# Side-chain choices for a minibinder against a Streptococcus replication protein

The target is a Streptococcus protein with a role in replication, or possibly one domain of that protein.

Target sequence: MKVLYKGKTAQVWKISQTEPYPDWVTSAFAKRQLLWKDNKKLQVMVPSLFPHWARNDHYWGYGIYAIAYIGDIIDLTNERIISPNKFKKDYSVIDGD

Starting binder, 76 residues: SEALRARLIEIIDEAIRMLRQLPPDENTRAIIAMLRDIRAKVPEFSPDELEELIDELQNQKYLVFRELEDYIAANQ

Computed backbone of the complex, before any changes:
Amino acid sequence: MKVLYKGKTAQVWKISQTEPYPDWVTSAFAKRQLLWKDNKKLQVMVPSLFPHWARNDHYWGYGIYAIAYIGDIIDLTNERIISPNKFKKDYSVIDGD
Amino acid sequence: SEALRARLIEIIDEAIRMLRQLPPDENTRAIIAMLRDIRAKVPEFSPDELEELIDELQNQKYLVFRELEDYIAANQ
Repeated sequence: MKVLYKGKTAQVWKISQTEPYPDWVTSAFAKRQLLWKDNKKLQVMVPSLFPHWARNDHYWGYGIYAIAYIGDIIDLTNERIISPNKFKKDYSVIDGD
Repeated sequence: SEALRARLIEIIDEAIRMLRQLPPDENTRAIIAMLRDIRAKVPEFSPDELEELIDELQNQKYLVFRELEDYIAANQ
């Protein structure tokens, strides 16, 4: 899925247990940056997956890890975990899904 | 502006209150510590930074809320 955030392309993944995953998602699982906690919860290792997040002056309060749910969106480009409602509000899908 | 700073502090304080209802652990303490650091820097942020932080923390408050709901349900 190809999307724009504030007019710029973003690499996003809607969290699901349905493969195939984007290559960067598959790599993130292999590196234990993403770990399923159960059938609906995904643990995201924030300092590893988002290397600029904890070291930027724009700190976002996720801690060492965050718990995300199926249907949430990981935005790798902007280093954010996005709710479905915020995704609908702030992102534009380029290729009609 | 002073209205944006007051709003940001309100969001931070509510997030800390919600996190304190979760079981204490290293990750929860780390999140609270980071929120307190942001809170201490509120007088120094520009209006654009304040708006960005408000937007981002409201999104992250959603994530904390889901964890809190699951915790409450598991302890009933």

The target's site includes an aromatic, glycine-containing loop from Asp57 to Tyr65, strands bearing Lys41, Tyr69, Asp72 and Arg80 to Ile82, and a helix carrying Lys86 and Asp90. The binder's second helix lies along the loop, while its third also reaches the strands and helix.

Nothing here is measured: structures and binding outcomes are all computational predictions. Each variant makes one replacement in the incumbent, the best design so far, and is compared with it.

1. D70F replaces an aspartate in the binder's third helix that forms a salt bridge with target Lys41 and a hydrogen bond with target Tyr69. The calculation disfavors the variant, and the starting design stays. The model cannot place this binder reliably, so its contacts are unknown, but a phenyl ring could make neither of those polar interactions.

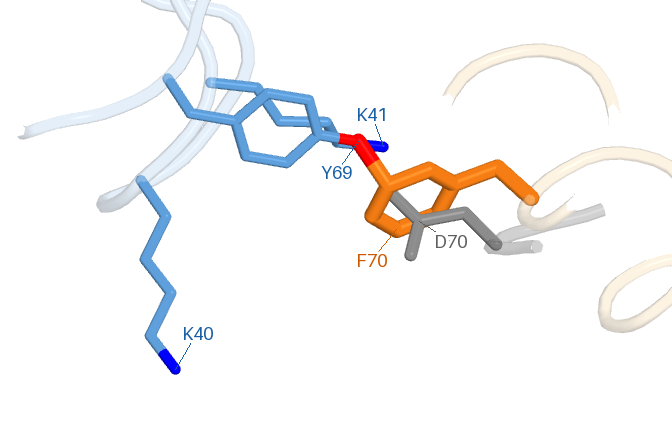
D70F beside target Lys40, Lys41 and Tyr69, with the old side chain gray, the new one orange and target residues blue. Throughout, dashed lines are the polar contacts of just the one model drawn; only those that persist from model to model count as bonds in the text.

2. L57A shortens a third-helix leucine that has no consistent contact with the target. By the model, this variant is more likely to bind, and it becomes the incumbent. Alanine makes no lasting contact either, and binder Glu56 loses its hydrogen bond to target Tyr62. The contacts do not explain the gain.

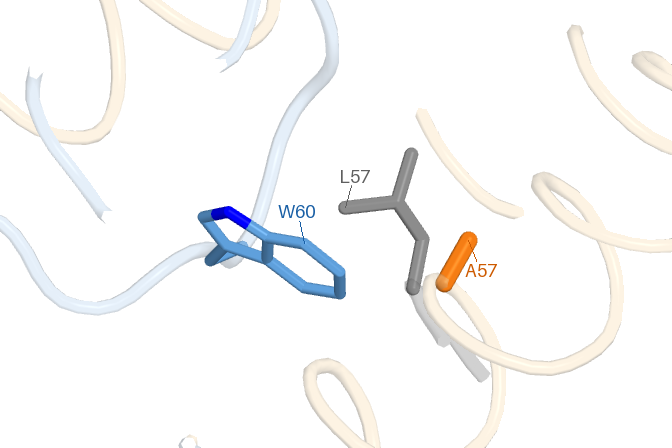
L57A shown with target Trp60.

3. Y62Q changes the binder's own Tyr62, on the third helix, which hydrogen-bonds to target Asp72 and rests against Ser83. The replacement is computed to be strongly unfavorable and is dropped. Glutamine hydrogen-bonds to target Ser83, and binder Ile12 and Leu35 pick up contacts with target Trp60. These apparently cannot make up for losing the ring and its link to Asp72.

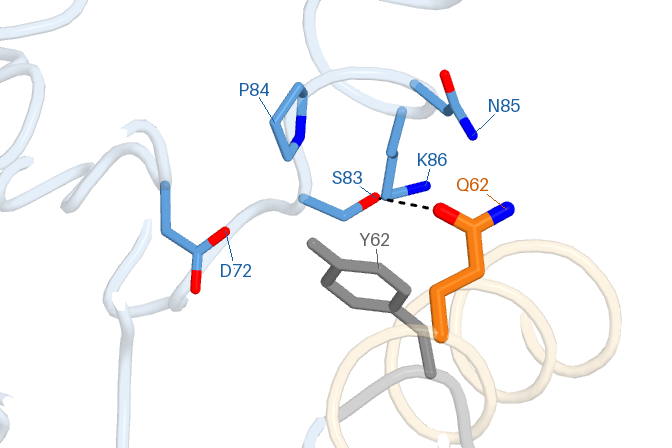
Y62Q with target Asp72 and Ser83 through Lys86.

4. L63Q puts an amide in place of a third-helix leucine nestled against target Tyr62 and Ile81. The model rates this variant much less likely to bind, so leucine stays. Glutamine still touches Ile81 and hydrogen-bonds to its backbone, but loses target Tyr62. The new bond is probably a poor trade for nonpolar packing against both residues.

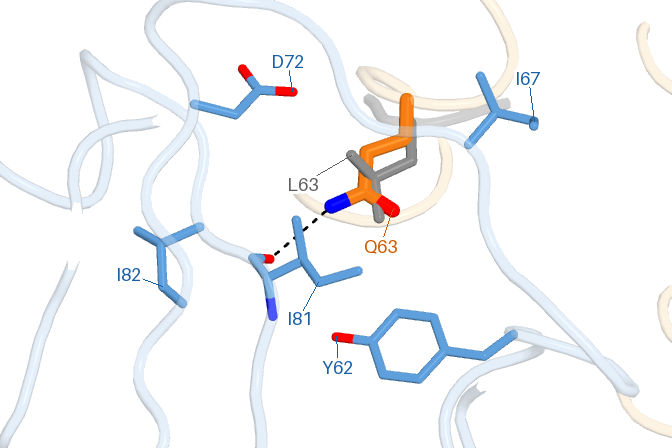
L63Q among target Tyr62, Ile67, Asp72, Ile81 and Ile82.

5. N59F replaces a third-helix asparagine that hydrogen-bonds to the backbone of target Ile81 and Ser83 and leans on Lys86. It is heavily disfavored by the calculation and is not kept. No trustworthy bound arrangement emerges. A plausible reason is that this close approach to the target backbone calls for a small polar group, whereas phenylalanine is bulky and nonpolar.

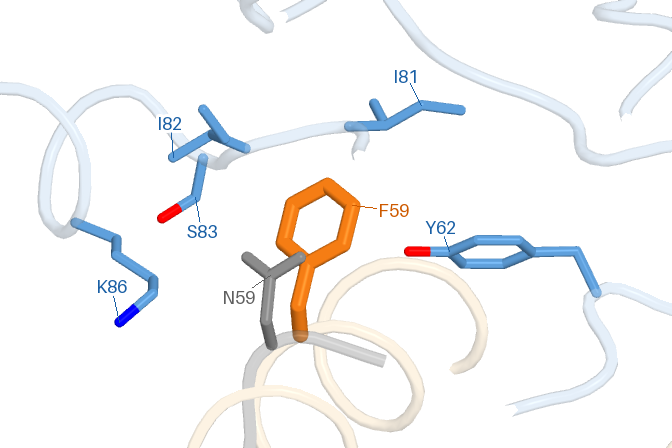
N59F near target Ile81, Ile82, Ser83 and Lys86.

6. I31K, in the second helix, replaces an isoleucine lying against target Gly61, Tyr62 and Gly63. The change is computed to be favorable and joins L57A in the incumbent. Lysine keeps the contacts with Gly61 and Tyr62, while binder Leu35 gains one with target Trp60. No salt bridge appears, so the benefit may come from how the helix settles against the loop without isoleucine's branch near the backbone.

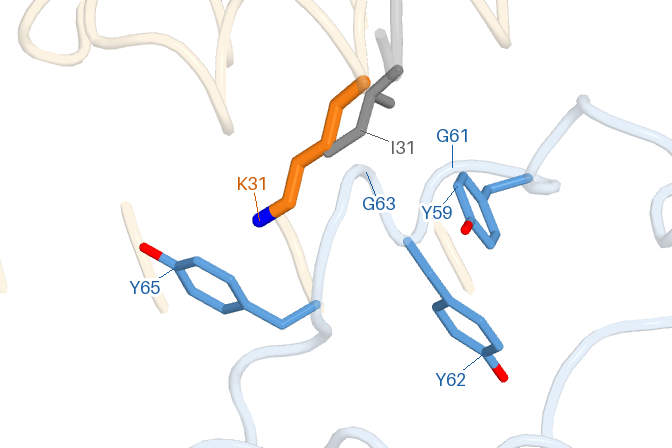
I31K beside target Tyr59, Gly61, Tyr62, Gly63 and Tyr65.

7. D70F is now made in this incumbent, where binder Asp70 pairs with target Lys40 and Lys41 and hydrogen-bonds to Tyr69, but also sits near the like charge of target Asp38. The variant is far less likely to bind, by the model, and is set aside. Phenylalanine rests against Lys40 and Tyr69. Binder Leu53 gains contact with target His58, while binder Gln60 loses its hydrogen bond to target Tyr62. Aspartate's polar partners seem to outweigh any repulsion from Asp38.

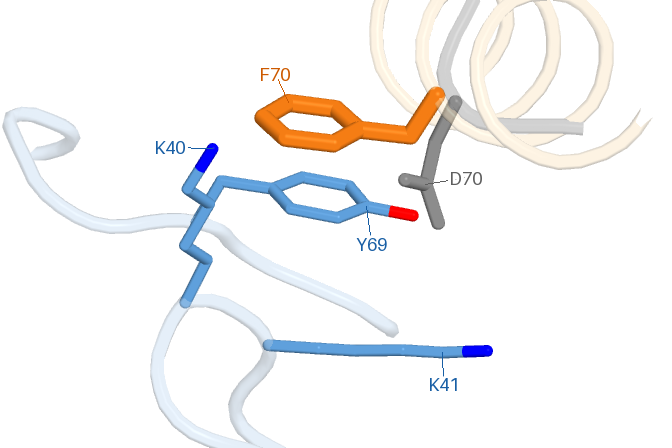
D70F with target Lys40, Lys41 and Tyr69.

8. L63F enlarges the third-helix leucine that touches target Tyr62 and Ile81. The calculation disfavors it, leaving the incumbent unchanged. The ring contacts target Asp72, Ile81 and Ile82 but not Tyr62, and binder Met34, Asn59 and Gln60 also lose interactions. Being hydrophobic appears insufficient here, perhaps because a larger side chain shifts the surrounding interface.

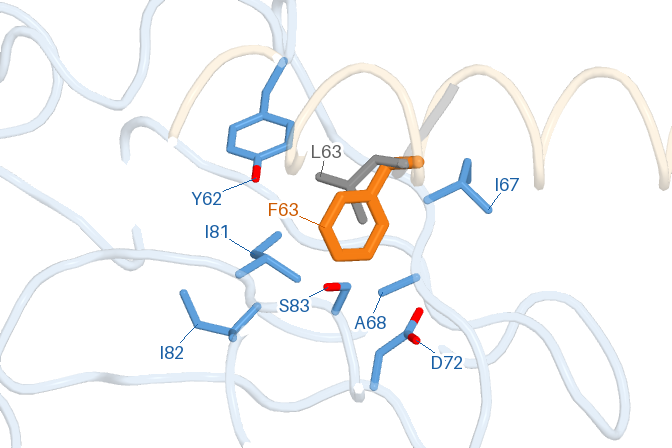
L63F among target Tyr62, Ile67, Asp72, Ile81 and Ile82.

9. K31H exchanges the second-helix lysine, which lies on target Gly61 and Tyr62, for histidine. By the model, binding is about equally likely, and lysine is retained. Histidine keeps those contacts, touches Gly63 and hydrogen-bonds to the Gly61 backbone. Changes elsewhere run both ways: for instance, binder Asp55 gains a salt bridge to target Lys89 but loses one to Arg80. The gains and losses may simply cancel.

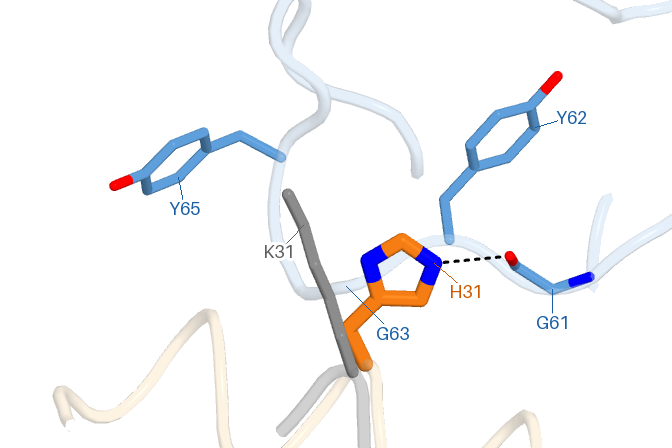
K31H next to target Gly61, Tyr62, Gly63 and Tyr65.

10. Q60M replaces a third-helix glutamine that sits against target Trp60, Gly61 and Tyr62 and hydrogen-bonds to that tyrosine. The replacement is computed to be roughly neutral, so glutamine remains. Methionine covers the same residues without the hydrogen bond. Binder Leu53 gains target His58, and binder Met34 loses target Tyr59. Filling this space seems to matter more than the bond does.

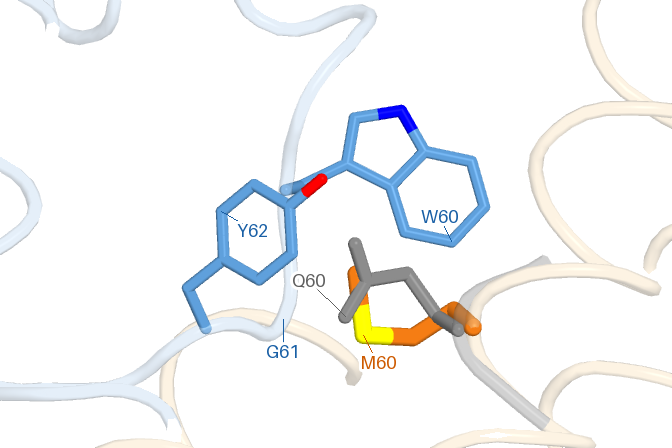
Q60M against target Trp60, Gly61 and Tyr62.

11. D70A removes the third-helix carboxylate that engages target Lys40, Lys41 and Tyr69. The model finds the variant less likely to bind, and aspartate stays. Alanine touches only Tyr69, and binder Met34 and Gln60 lose interactions with the target loop. Since both a small and a large nonpolar residue fall short, the missing carboxylate is the likely common cause.

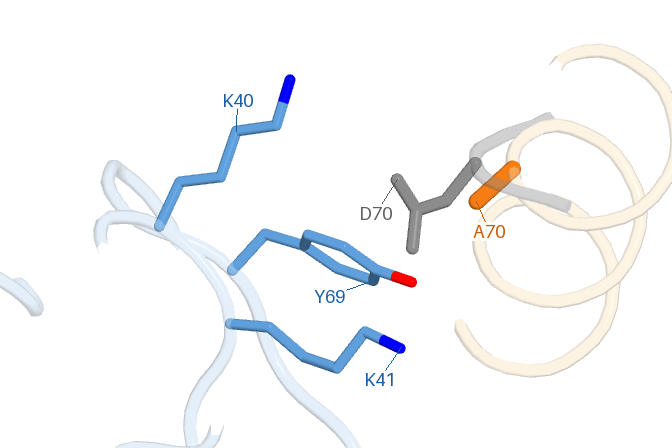
D70A facing target Lys40, Lys41 and Tyr69.

12. Y62K puts lysine in place of the binder's third-helix tyrosine, which hydrogen-bonds to target Asp72 and lies against Asp72, Ser83 and Pro84. The calculation strongly disfavors it, and the incumbent stands. Lysine only grazes target Ser83 and Asn85 and forms no salt bridge with Asp72. Binder Leu63 and Glu67 also lose packing. As with glutamine, a flexible chain seems unable to stand in for a rigid ring tipped with a hydroxyl.

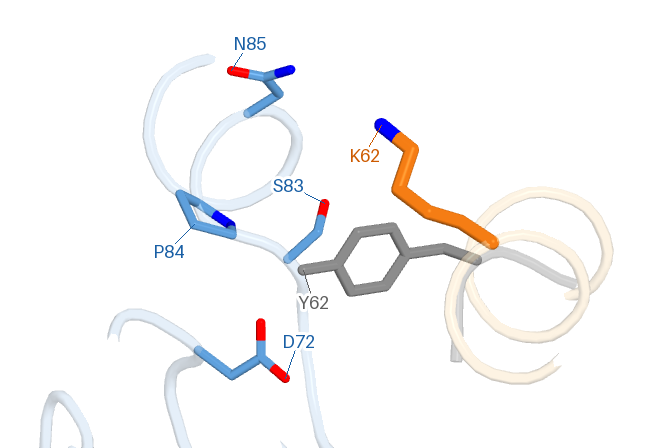
Y62K with target Asp72, Ser83, Pro84 and Asn85.

13. L63W installs tryptophan where the third-helix leucine meets target Tyr62 and Ile81. It is computed to be highly unfavorable and is discarded. Tryptophan contacts target Asp72 and Ile81 through Ser83, with a hydrogen bond to the Ile81 backbone, but misses target Tyr62. Binder Tyr62 loses its hold on Asp72, and binder Ala57 parts from target Trp60. The large ring probably makes its contacts at its neighbors' expense.

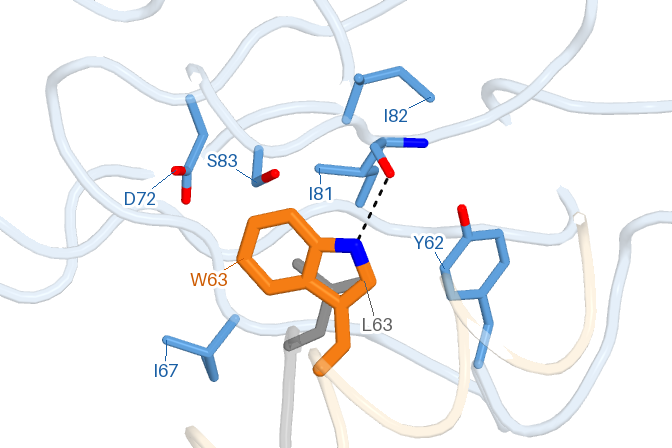
L63W among target Tyr62, Asp72, Ile81, Ile82 and Ser83.

14. M34Q replaces a second-helix methionine resting on target Tyr59 and Trp60. The calculation favors this variant, which becomes the incumbent. Glutamine lies against target Tyr59, Gly61 and Gly63 and hydrogen-bonds to the backbone of Gly61, Tyr62 and Gly63. Glycines leave a backbone accessible, and the likely advantage is that an amide can donate and accept hydrogen bonds there while matching methionine's reach.

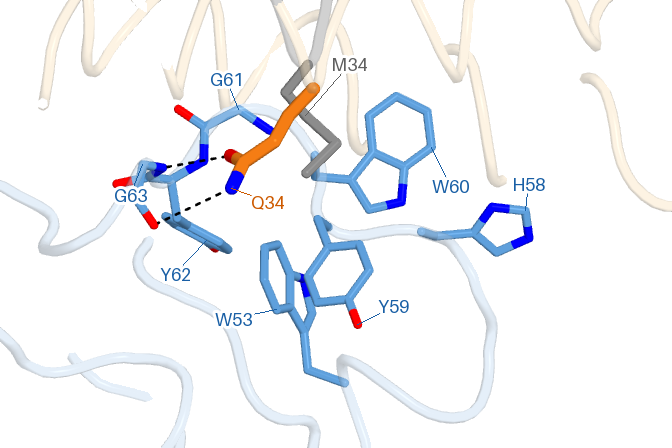
M34Q with target Trp53 and the loop from His58 to Gly63.

15. N59D gives a negative charge to the third-helix position where asparagine now hydrogen-bonds to the target Ile81 backbone and touches Ile82. The variant is about as likely to bind, by the model, and is not adopted. Aspartate bonds to the backbone and side chain of target Ser83 and contacts Lys86. Meanwhile, binder Gln34 loses its bond to target Gly61, and binder Tyr62 loses target Asp72. Unlike phenylalanine, aspartate can still hydrogen-bond to the backbone, which may be why it is tolerated.

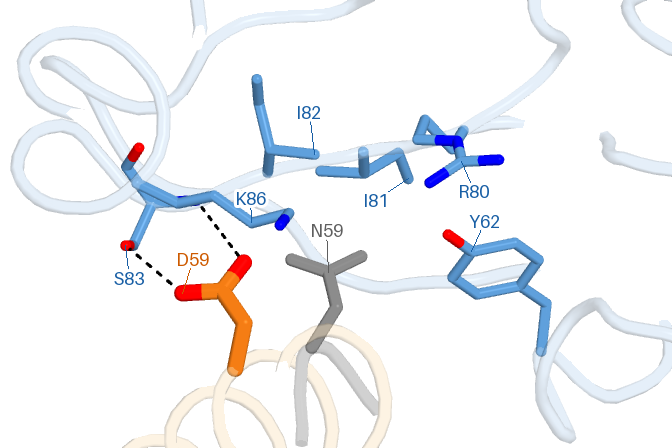
N59D near target Arg80 through Ser83 and Lys86.

16. D55Y replaces a third-helix aspartate that forms salt bridges with target Arg80 and Lys86 while sitting near the negative Asp90. The calculation shows no real preference, so aspartate is kept. Tyrosine spreads over target Tyr5, Arg80, Lys86 and Asp90, hydrogen-bonding to the last. Binder Gln58 gains a bond to Lys86, but binder Glu56 loses its Arg80 salt bridge and Asn59 loses its strand contacts. The new interactions appear to roughly repay the lost ones.

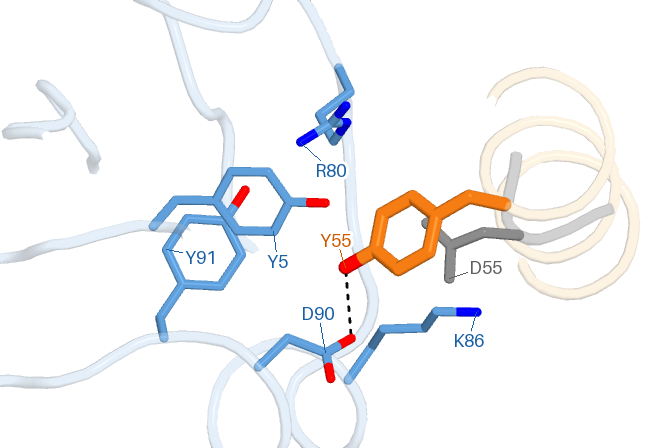
D55Y among target Tyr5, Arg80, Lys86, Asp90 and Tyr91.

The best design overall is I31K/M34Q/L57A. By the model, it is far more likely to bind than the starting design, and its interface is predicted with confidence.

Final sequence: SEALRARLIEIIDEAIRMLRQLPPDENTRAKIAQLRDIRAKVPEFSPDELEELIDEAQNQKYLVFRELEDYIAANQ

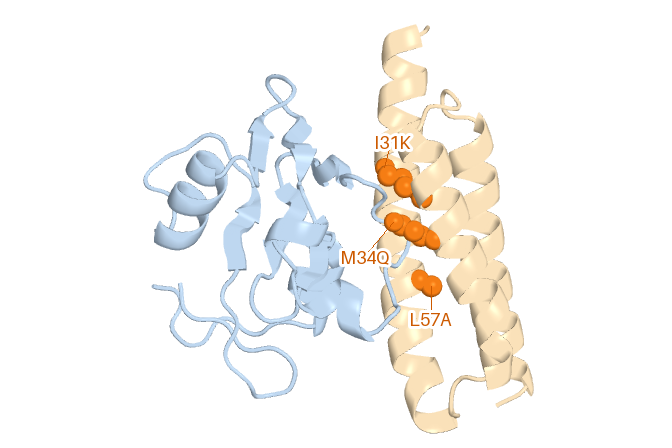
The final complex, with the target pale blue, the binder pale orange and the I31K/M34Q/L57A side chains as orange spheres.

Along the target's loop, the predictions favor a binder that hydrogen-bonds to the backbone and packs around Trp60. Binder Asn27, Gln34 and Gln60 supply the bonds, and glutamine is preferred to methionine at position 34. Binder Leu35, Ile38, Leu53 and Ala57 help surround the tryptophan. Alanine is preferred to leucine at 57, although the reason is unclear. Lysine is preferred to isoleucine at 31, and histidine does about as well as lysine.

Against the target's strands, the predictions are stricter. They favor a small hydrogen-bonding residue, asparagine or aspartate, at binder position 59, and tyrosine at 62 to reach target Asp72. They also favor leucine at 63 against target Tyr62 and Ile81, and aspartate at 70 facing target Lys40, Lys41 and Tyr69. There is more freedom at binder position 55 (aspartate or tyrosine) and 60 (glutamine or methionine). The replacements to avoid, by the model, are a bulky nonpolar ring at 59, a flexible polar chain at 62, an amide or aromatic at 63, and a nonpolar residue at 70.